# Changing a nanobody against an HTH LytTR-type domain-containing protein

Target, an HTH LytTR-type domain-containing protein from Bacteroidota: MQKEKIYIQSQTGISFLDIKDILYCVAEGNYTKIMMTDNSSYIVSKHLKKIEEQLPAPIFFRCHRSWIINLNHVKEMCRNQKHTLIMNNHEAIKLSVRNIAKFRKTIDLCFNSFKN

Starting nanobody, numbered sequentially along the chain: QVQLQESGGGLEQAGDSLRLSCAASGLLSILDTMGWFRQAPGKEREFVAYIRRLGGNTYYTNSVKGRFTISRDNAKNTVYLQMNSLKPEDTAVYYCARRSPVVTGGRIRFKIYWGQGTQVTVSS

A model of the two together, with the target as the first chain:
């Protein structure tokens, strides 16, 4: 089954989250917090790596060991702080210096054509 | 949901200039590419120019290089096509286009969203 959703187990039961509505995933201790476009969030007992495996790369980008962001929800890259991405919910997320080259390469290689 | 609205079309003489605008409503991302296509009567819609939202890289079809310039105002979610040295063969309906990645069937695909079009007519 090809998935436009991920399945998670939370305190309230199983939830099916639309991938397009995920802003980012962040590691918090032994848990992963999944932030949604409607400002709701989910806490799951899985390591971020396991969540990453369910998400379509390269649209979901591991910008930090603790952060995966959905590039479809990045509004802009801040010109005055070359390493800062502004999300559509106005949160600012820094790319680590080590990930800047990977980020630019990903953009250039994966999103640079009008192919469907 | 993003909608695209073109403006600025009209009737011009060969050699004249015209500027098209396309305002996008809704949320755009750094993965979006905005551009212009055109369709002359009896012909297929053809690519004219695009500009990437991230970095502002541009690309033009060969027949318009040096004459047309695509530009943007990201604060207004608007792209422009400055058309100089117009020729009768530039006569067409000009469509604004947004190209965005979507996930379909677990794979990344690209979808093109179209505006309604604006007529440009160039007489000799």
């Amino acid at each position: 089954m090809q998935k436009e959703k991920i399945y998670i187990q939370s305190q309230t039961g199983i939830s099916f989250l639309d991938i397009k509505d995920i802003l980012y995933c962040v590691a918090e201790g032994n848990y992963t917090k999944i932030m949604m476009t409607d400002n709701s969030s989910y806490i799951v007992s899985k390591h971020l790596k396991k969540i990453e495996e369910q998400l379509p790369a390269p649209i979901f980008f591991r910008c930090h060991r603790s952060w995966i962001i959905n590039l479809n929800h990045v509004k802009e890259m801040c010109r005055n702080q070359k390493h800062t991405l502004i999300m559509n919910n106005h949160e600012a997320i820094k790319l680590s210096v080590r990930n800047i080259a990977k980020f630019r390469k990903t953009i250039d290689l994966c999103f640079n054509s009008f192919k469907n | 949901q993003v909608q695209l609205q073109e403006s600025g079309g009209g009737l011009e003489q060969a050699g004249d200039s015209l500027r098209l605008s396309c305002a996008a409503s809704g949320l755009l991302s750094i993965l979006d590419t905005m551009g212009w296509f055109r369709q002359a009567p009896g012909k297929e819609r053809e690519f004219v120019a695009y500009i990437r939202r991230l970095g502002g890289n541009t690309y033009y079809t060969n027949s318009v290089k040096g004459r047309f310039t695509i530009s943007r105002d990201n604060a207004k979610n608007t792209v422009y096509l400055q058309m100089n040295s117009l020729k009768p063969e530039d006569t067409a309906v000009y469509y604004c286009a947004r190209r965005s990645p979507v996930v379909t069937g677990g794979r990344i695909r690209f979808k093109i969203y179209w505006g309604q079009g604006t007529q440009v007519t160039v007489s000799s």

All structures and binding effects here are computed predictions, not measurements.

## Mutant 1: L31F/L54N/G106F

Is L31F/L54N/G106F predicted to bind worse than the parent sequence, here the starting nanobody?

Prediction: Yes, far worse. In the parent, Leu31 of CDR1 rests against the target's Leu71, Asn72 and Phe111, Leu54 of CDR2 covers its Met77, Phe103 and Ile107, and Gly106 of CDR3 grazes its Lys3. The mutant has no reliable pose. Crowding at position 31 or a polar asparagine on a hydrophobic patch could be responsible.

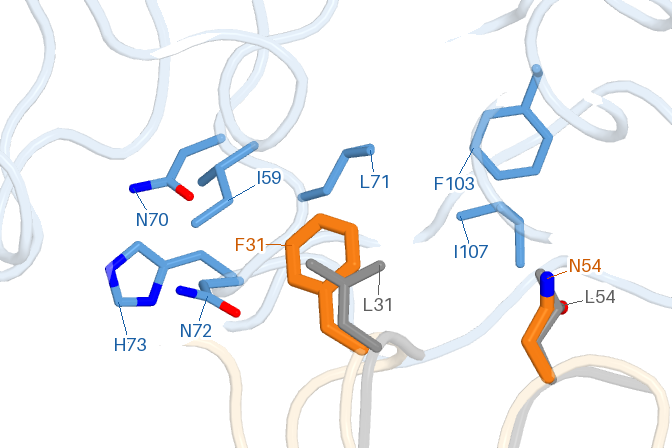
L31F and L54N laid onto the parent's pose near target Leu71, Asn72, Phe103 and Ile107, with old side chains gray, new ones orange and target residues blue. The close-ups each come from a single predicted structure, whose polar contacts are dashed; some don't hold up in repeat predictions, and the text doesn't count them.

## Mutant 2: L27I/L31F/V103L

Does L27I/L31F/V103L reduce the binder's predicted affinity?

Prediction: Yes, it seems to fall sharply. The parent's Leu27 touches target Asn88, and its Val103 touches target Pro56, but the mutant cannot be placed with confidence. Those two changes are conservative, so suspicion falls on the recurring Phe31.

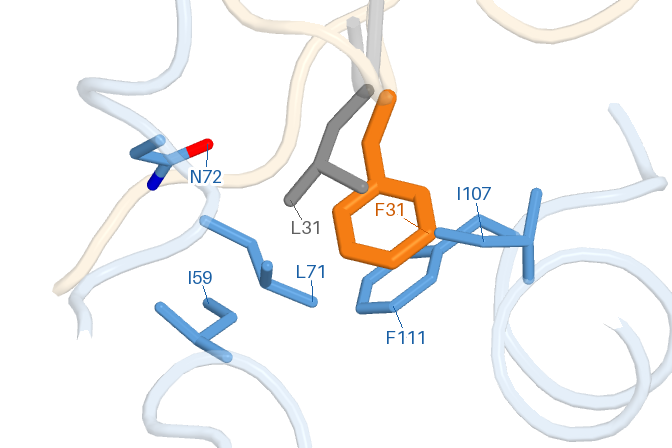
L31F overlaid on the parent's pose, beside target Leu71, Asn72 and Phe111.

## Mutant 3: L31F/L54A/R99E

Suppose you might order L31F/L54A/R99E. Is it expected to bind better or worse than the parent sequence?

Prediction: Worse; binding drops steeply. No dependable pose emerges. Besides carrying Phe31, the binder has less hydrophobic surface at position 54 and loses Arg99, which hydrogen-bonds to the backbone of target Ser113 and lies against Phe114. Glutamate's charged side chain cannot donate that bond.

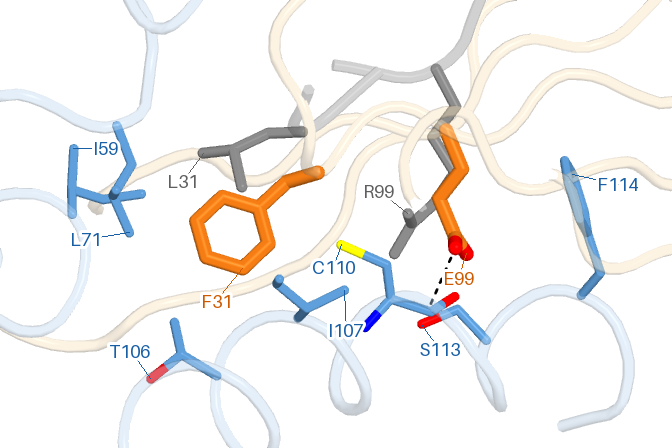
L31F and R99E with target Leu71, Cys110, Ser113 and Phe114.

## Mutant 4: I30F/G105F

Is modelled binding for I30F/G105F better than, worse than or the same as the parent's?

Prediction: Much worse. Binder Ile30 forms a backbone-to-backbone hydrogen bond with target Val74 and nestles against Val74, Glu76 and Phe103. Binder Gly105 only brushes target Lys3 and Glu4. A ring at position 30 might pry the paired backbones apart, but the mutant's placement is uncertain and neither change is isolated.

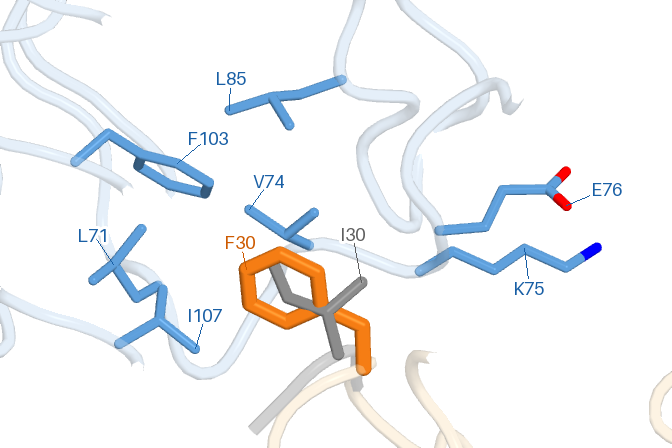
I30F among target Val74, Glu76 and Phe103.

## Mutant 5: I30W/L54Y/G105N

After I30W/L54Y/G105N, is the binder predicted to attach better than before?

Prediction: No, far less well. Again there is no trustworthy pose. Tryptophan puts an even larger ring beside target Val74, which fits the idea that room there is limited. The binder's new Tyr54 hydroxyl or the loss of its flexible Gly105 could also contribute.

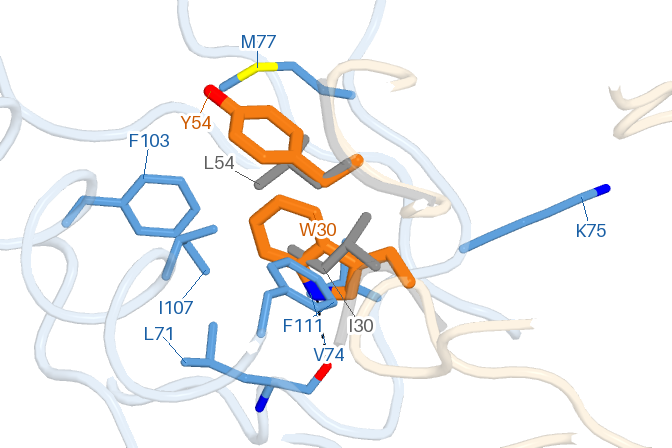
I30W and L54Y with target Val74, Met77, Phe103 and Ile107.

## Mutant 6: R99I/G105R/G106D

Is R99I/G105R/G106D computed to be a poorer binder than the parent sequence?

Prediction: Yes, much poorer. Binder Ile99 still touches target Phe114 but lacks arginine's hydrogen bond to Ser113. The new Arg105 reaches target Ile19 and bonds to the Gln54 backbone, while binder Asp106 hardly engages.

The pose shifts. Some contacts appear, but binder Leu31 leaves target Phe111, and binder Leu54 leaves target Met77 and Phe103. The gains apparently fail to repay that lost hydrophobic packing.

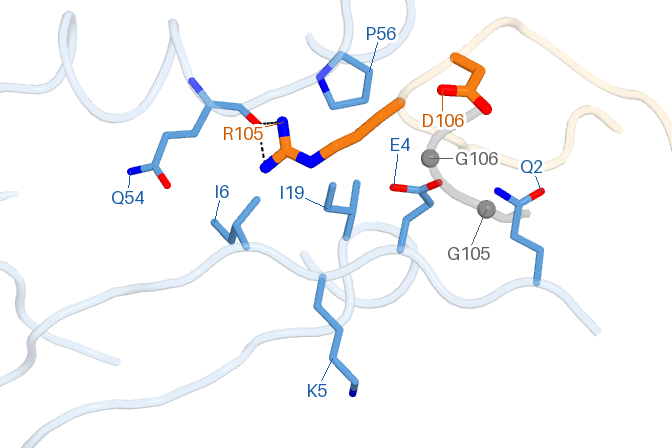
G105R and G106D near target Gln2, Ile19 and Gln54, with the parent laid onto the mutant's pose.

## Mutant 7: L54F/T104S

Does L54F/T104S lower the modelled affinity for the target?

Prediction: No, affinity seems to increase. Binder Phe54 keeps leucine's contacts with target Met77, Phe103 and Ile107 and adds Arg104. Binder Ser104, like the threonine before it, only skims target Glu4. A broader nonpolar side chain covering the patch is a plausible explanation, although the changes are not tested separately. Both enter the parent sequence.

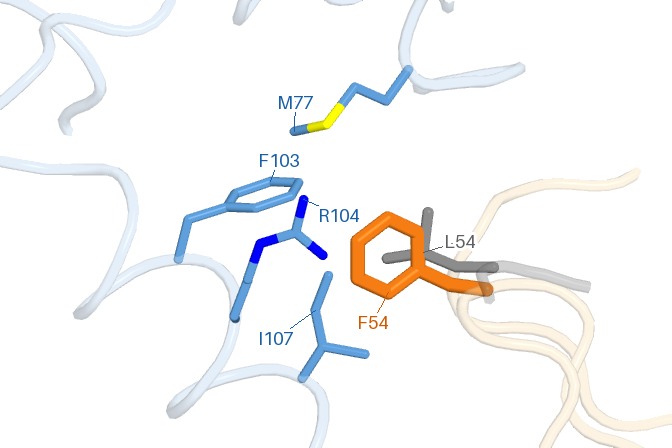
L54F against target Met77, Phe103, Arg104 and Ile107.

## Mutant 8: L31F/S104T/G106R

Before ordering L31F/S104T/G106R, should you expect better or worse binding than the parent's?

Prediction: Worse, by a wide margin. The mutant finds no convincing pose. Binder Thr104 merely restores the starting residue, and Arg106 replaces a glycine at the fringe, near target Gln2 and Lys3. Phe31 has now fared badly in varied company, suggesting that its ring fits poorly beside target Leu71 and Phe111.

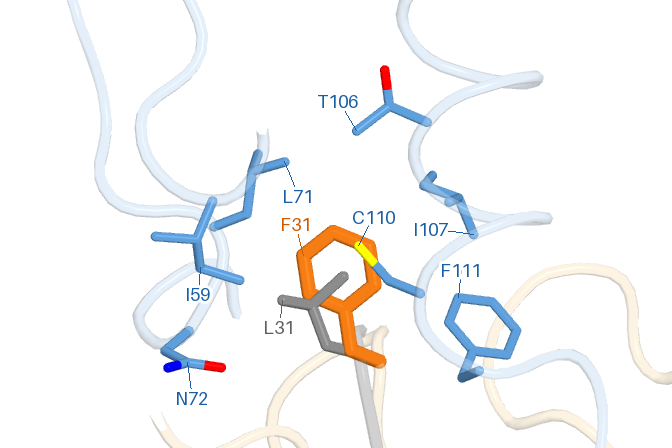
L31F surrounded by target Ile59, Leu71, Asn72 and Phe111.

## Mutant 9: L27V/S29E/P101L

Is L27V/S29E/P101L better, worse or unchanged in predicted binding?

Prediction: Far worse. The parent's Pro101 sits against target Ile59 and Phe111, and its backbone hydrogen-bonds to target Asn72, which binder Ser29 also touches. With no reliable mutant pose, the reasons are tentative: Leu101 may loosen CDR3, Glu29 brings charge into a close contact, and the shorter Val27 may miss target Asn88.

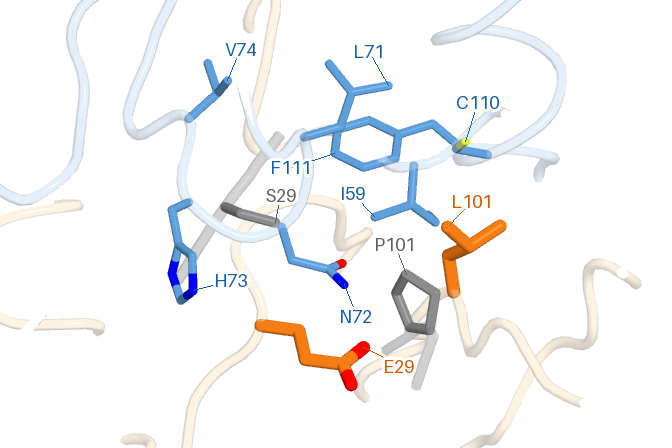
P101L and S29E with target Ile59, Asn72 and Phe111.

## Mutant 10: L31I/V103A/G105F

With L31I/V103A/G105F, is the binder expected to hold the target better than before?

Prediction: Yes, it attaches better. Binder Ile31 keeps target Leu71 and Asn72 and trades Phe111 for Cys110. Binder Ala103 leaves target Pro56 for Ile19, Ile59 and Phe60. Where glycine offered almost nothing, binder Phe105 lies across target Glu4, Ile19 and Pro56, its backbone hydrogen-bonding to Glu4.

Elsewhere, binder Ser29 gains a bond to the backbone of target Leu71, while binder Ile30 loses target Phe103. The small alanine may let the loop settle so that the ring can cover nonpolar surface, but the credit belongs to the set. All three changes join the parent sequence.

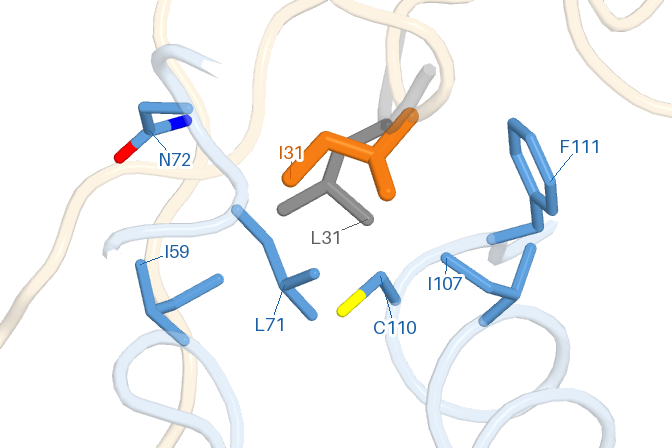
L31I beside target Leu71, Asn72, Cys110 and Phe111.

## Mutant 11: S29L/Y50L/S104N

Is S29L/Y50L/S104N modelled as a weaker binder than the parent sequence?

Prediction: Yes, far weaker. In the parent, Ser29 hydrogen-bonds to the target's Leu71 backbone, Ser104 bonds to its Glu4, and Tyr50 leans on its Ser113 and Phe114. The mutant cannot be positioned reliably, perhaps because it disturbs both polar links and an aromatic contact at once.

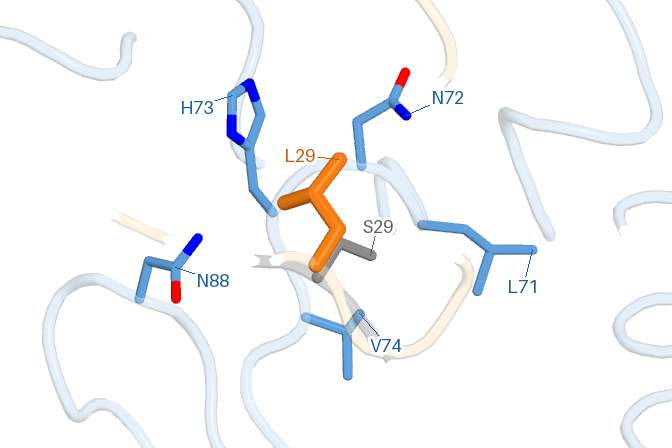
S29L laid onto the parent's pose near target Leu71 and Asn72.

## Mutant 12: R53Y/F105L

Does R53Y/F105L weaken the computed affinity?

Prediction: Yes, it seems to decrease greatly. Binder Leu105 retains the backbone bond to target Glu4 and contact with Glu4 and Ile19, but no longer reaches Pro56. Binder position 53 only grazes target Lys75 and Phe111 with either residue, and binder Ile30 regains target Phe103. Losing the ring or the charge may matter, but these modest differences do not explain so large a drop.

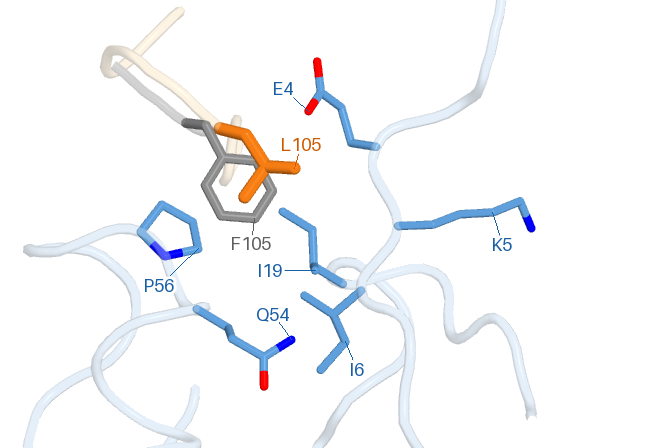
F105L with target Glu4, Ile19 and Pro56.

## Mutant 13: S29L/R99T

If you order S29L/R99T, is it predicted to bind better or worse than the parent sequence?

Prediction: Worse; binding drops heavily. Binder Leu29 still touches target Asn72 but loses the bond to the Leu71 backbone. Binder Thr99 still touches target Phe114 but loses arginine's bonds to the Asn112 and Ser113 backbones. Nearby packing also changes, with binder Ile31 leaving target Cys110. Simple contact seems a poor substitute for side chains that can reach and bond to the target's backbone.

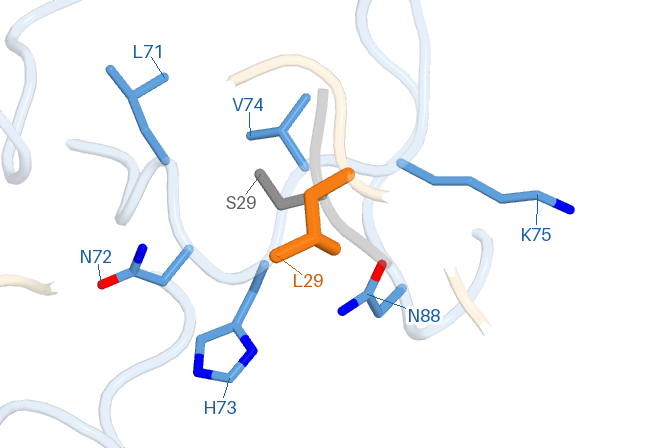
S29L next to target Leu71, Asn72 and Val74.

## Mutant 14: R52D/A103W/R109V

Does R52D/A103W/R109V leave expected binding better, worse or the same?

Prediction: Much worse. The parent's Arg52 forms a salt bridge with target Asp108 and rests on Phe111, so aspartate would set like charges together. Binder Trp103 may also overfill alanine's place by target Ile19, Ile59 and Phe60. The parent's Arg109 has no steady partner. No credible mutant pose is available to separate these effects.

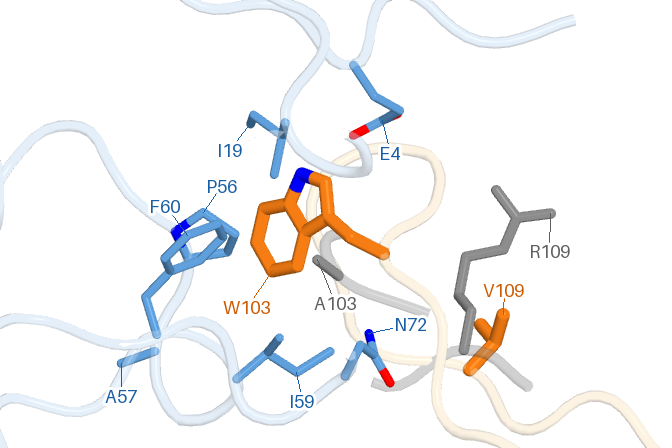
A103W and R109V with target Glu4, Ile19, Ile59 and Phe60.

## Mutant 15: R107G/F110P/K111E

After R107G/F110P/K111E, is the binder modelled to attach better than before?

Prediction: Yes, it attaches better. Binder Phe110 touches target Asn112, whereas Pro110 meets target Ser113 and Phe114. The parent's Arg107 and Lys111 have no steady contacts, and their replacements make only glancing ones: Gly107 with target Ala57 and Pro58, Glu111 with target Phe114.

Binder Ile31, Pro101 and Phe105 gain target Ile59, Phe114 and Ile6, respectively. Meanwhile Ile31 loses target Asn72, and binder Phe37 and Phe47 leave Phe114. Glycine permits unusual turns and proline restricts the backbone, so together they may reshape CDR3. All three changes pass into the parent sequence.

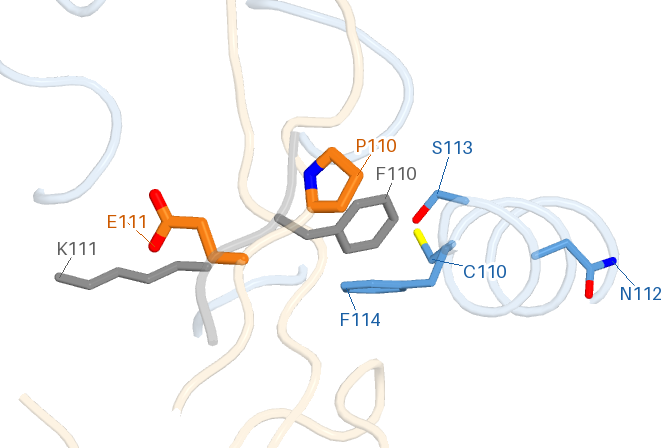
F110P and K111E beside target Asn112, Ser113 and Phe114.

## Mutant 16: I30S/D32L/R52P

Is I30S/D32L/R52P expected to bind worse than the parent sequence?

Prediction: Yes, far worse. The mutant's pose is unresolved. Binder Ser30 would offer less surface to target Val74 and Glu76, and binder Pro52 cannot keep the salt bridge to target Asp108. The parent's Asp32 scarcely meets target Phe111, so any cost of replacing it may be indirect.

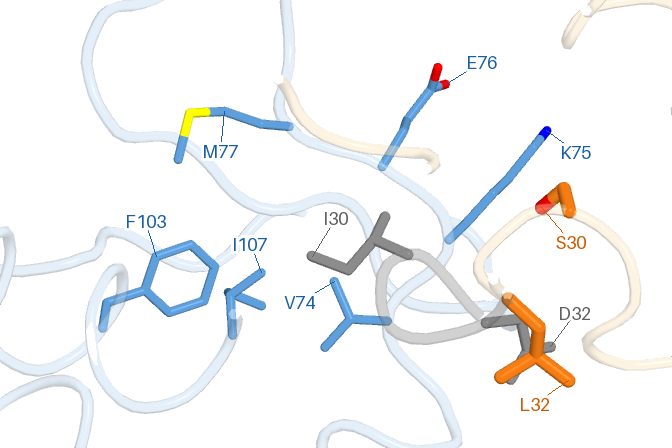
I30S and D32L overlaid on the parent's pose near target Val74, Glu76 and Phe103.

## Mutant 17: R99I/A103Y/I108S

Does R99I/A103Y/I108S reduce predicted affinity?

Prediction: Yes, it seems to drop steeply. The parent's Ile108 spans target Pro58, Ile59, Leu109, Cys110 and Ser113, a largely nonpolar surface that serine would cover poorly. Binder Ala103 fits against target Ile59 and Phe60 with a backbone bond to Asn72, an arrangement tyrosine may crowd. The binder also gives up Arg99, which rests on target Phe114. Without a dependable pose, the blame cannot be divided.

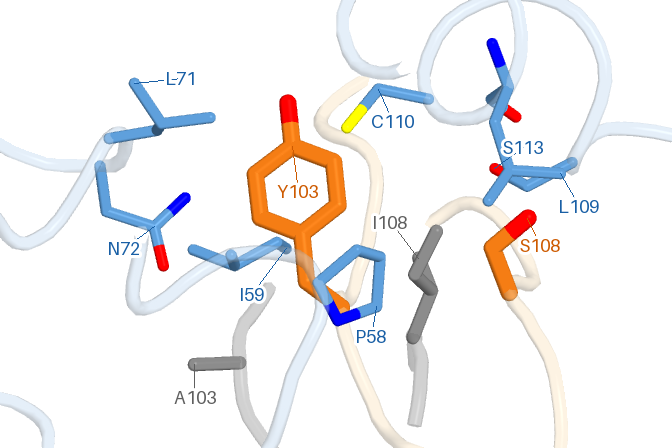
A103Y and I108S laid onto the parent's pose near target Pro58, Ile59, Asn72 and Leu109.

## Mutant 18: D32N/Y50W

Would an order of D32N/Y50W bring better or worse predicted binding than the parent sequence?

Prediction: Much worse. The parent's Asp32 and Tyr50 only brush target Phe111 and Asn116, respectively, yet the mutant has no reliable pose. The contacts do not explain this result. These residues may help shape the binder's own loops.

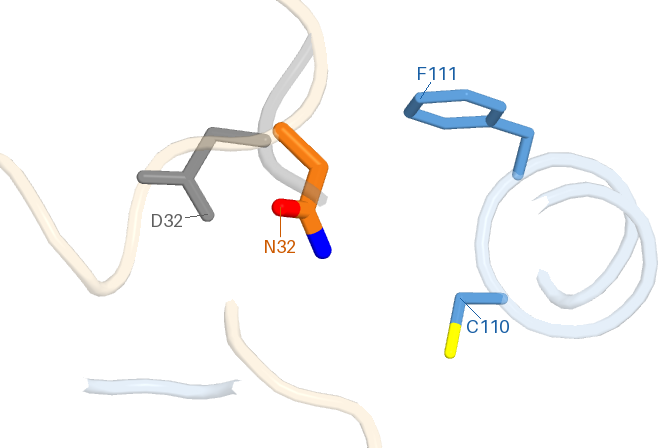
D32N overlaid on the parent's pose beside target Cys110 and Phe111.

## What this target wants from a binder

The best design overall is mutant 15, which carries L31I/L54F/V103A/T104S/G105F/R107G/F110P/K111E. It is predicted to bind far better than the starting nanobody, with a confidently modelled interface.

Final sequence: QVQLQESGGGLEQAGDSLRLSCAASGLLSIIDTMGWFRQAPGKEREFVAYIRRFGGNTYYTNSVKGRFTISRDNAKNTVYLQMNSLKPEDTAVYYCARRSPVASFGGIRPEIYWGQGTQVTVSS

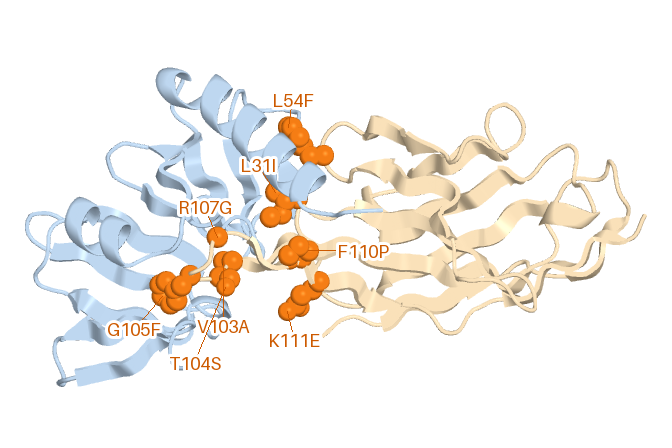
The whole final complex, with the target pale blue, the binder pale orange and side chains that differ from the start as orange spheres.

In CDR1, the predictions favor a small hydrogen-bonding Ser29 for the target's Leu71 backbone, followed by aliphatic side chains: Ile30 against target Val74 and Glu76, and Ile31 against target Ile59, Leu71 and Cys110. In CDR2, they favor a positive Arg52 opposite target Asp108 and a nonpolar aromatic Phe54 over target Met77, Phe103 and Ile107.

In CDR3, they favor keeping the long Arg99 by target Phe114, with compact Pro101 and Ala103 presenting their backbones to target Asn72. Aromatic Phe105 covers target Ile6, Ile19 and Pro56, hydrophobic Ile108 spans the patch around target Ile59, and Pro110 meets target Ser113 and Phe114. Binder Ser104 and Arg109 give target Glu4 a hydrogen bond and a salt bridge.

The predictions disfavor mutants with rings at binder positions 30 or 31, larger side chains at 29 or 103, or replacements for Arg52 or Arg99. Because every mutant combines changes, each of these preferences is an inference. Together they point to closely fitting hydrophobic side chains, with aromatic bulk at 54 and 105 and the hydrogen bonds around target Leu71, Asn72 and Val74 left intact.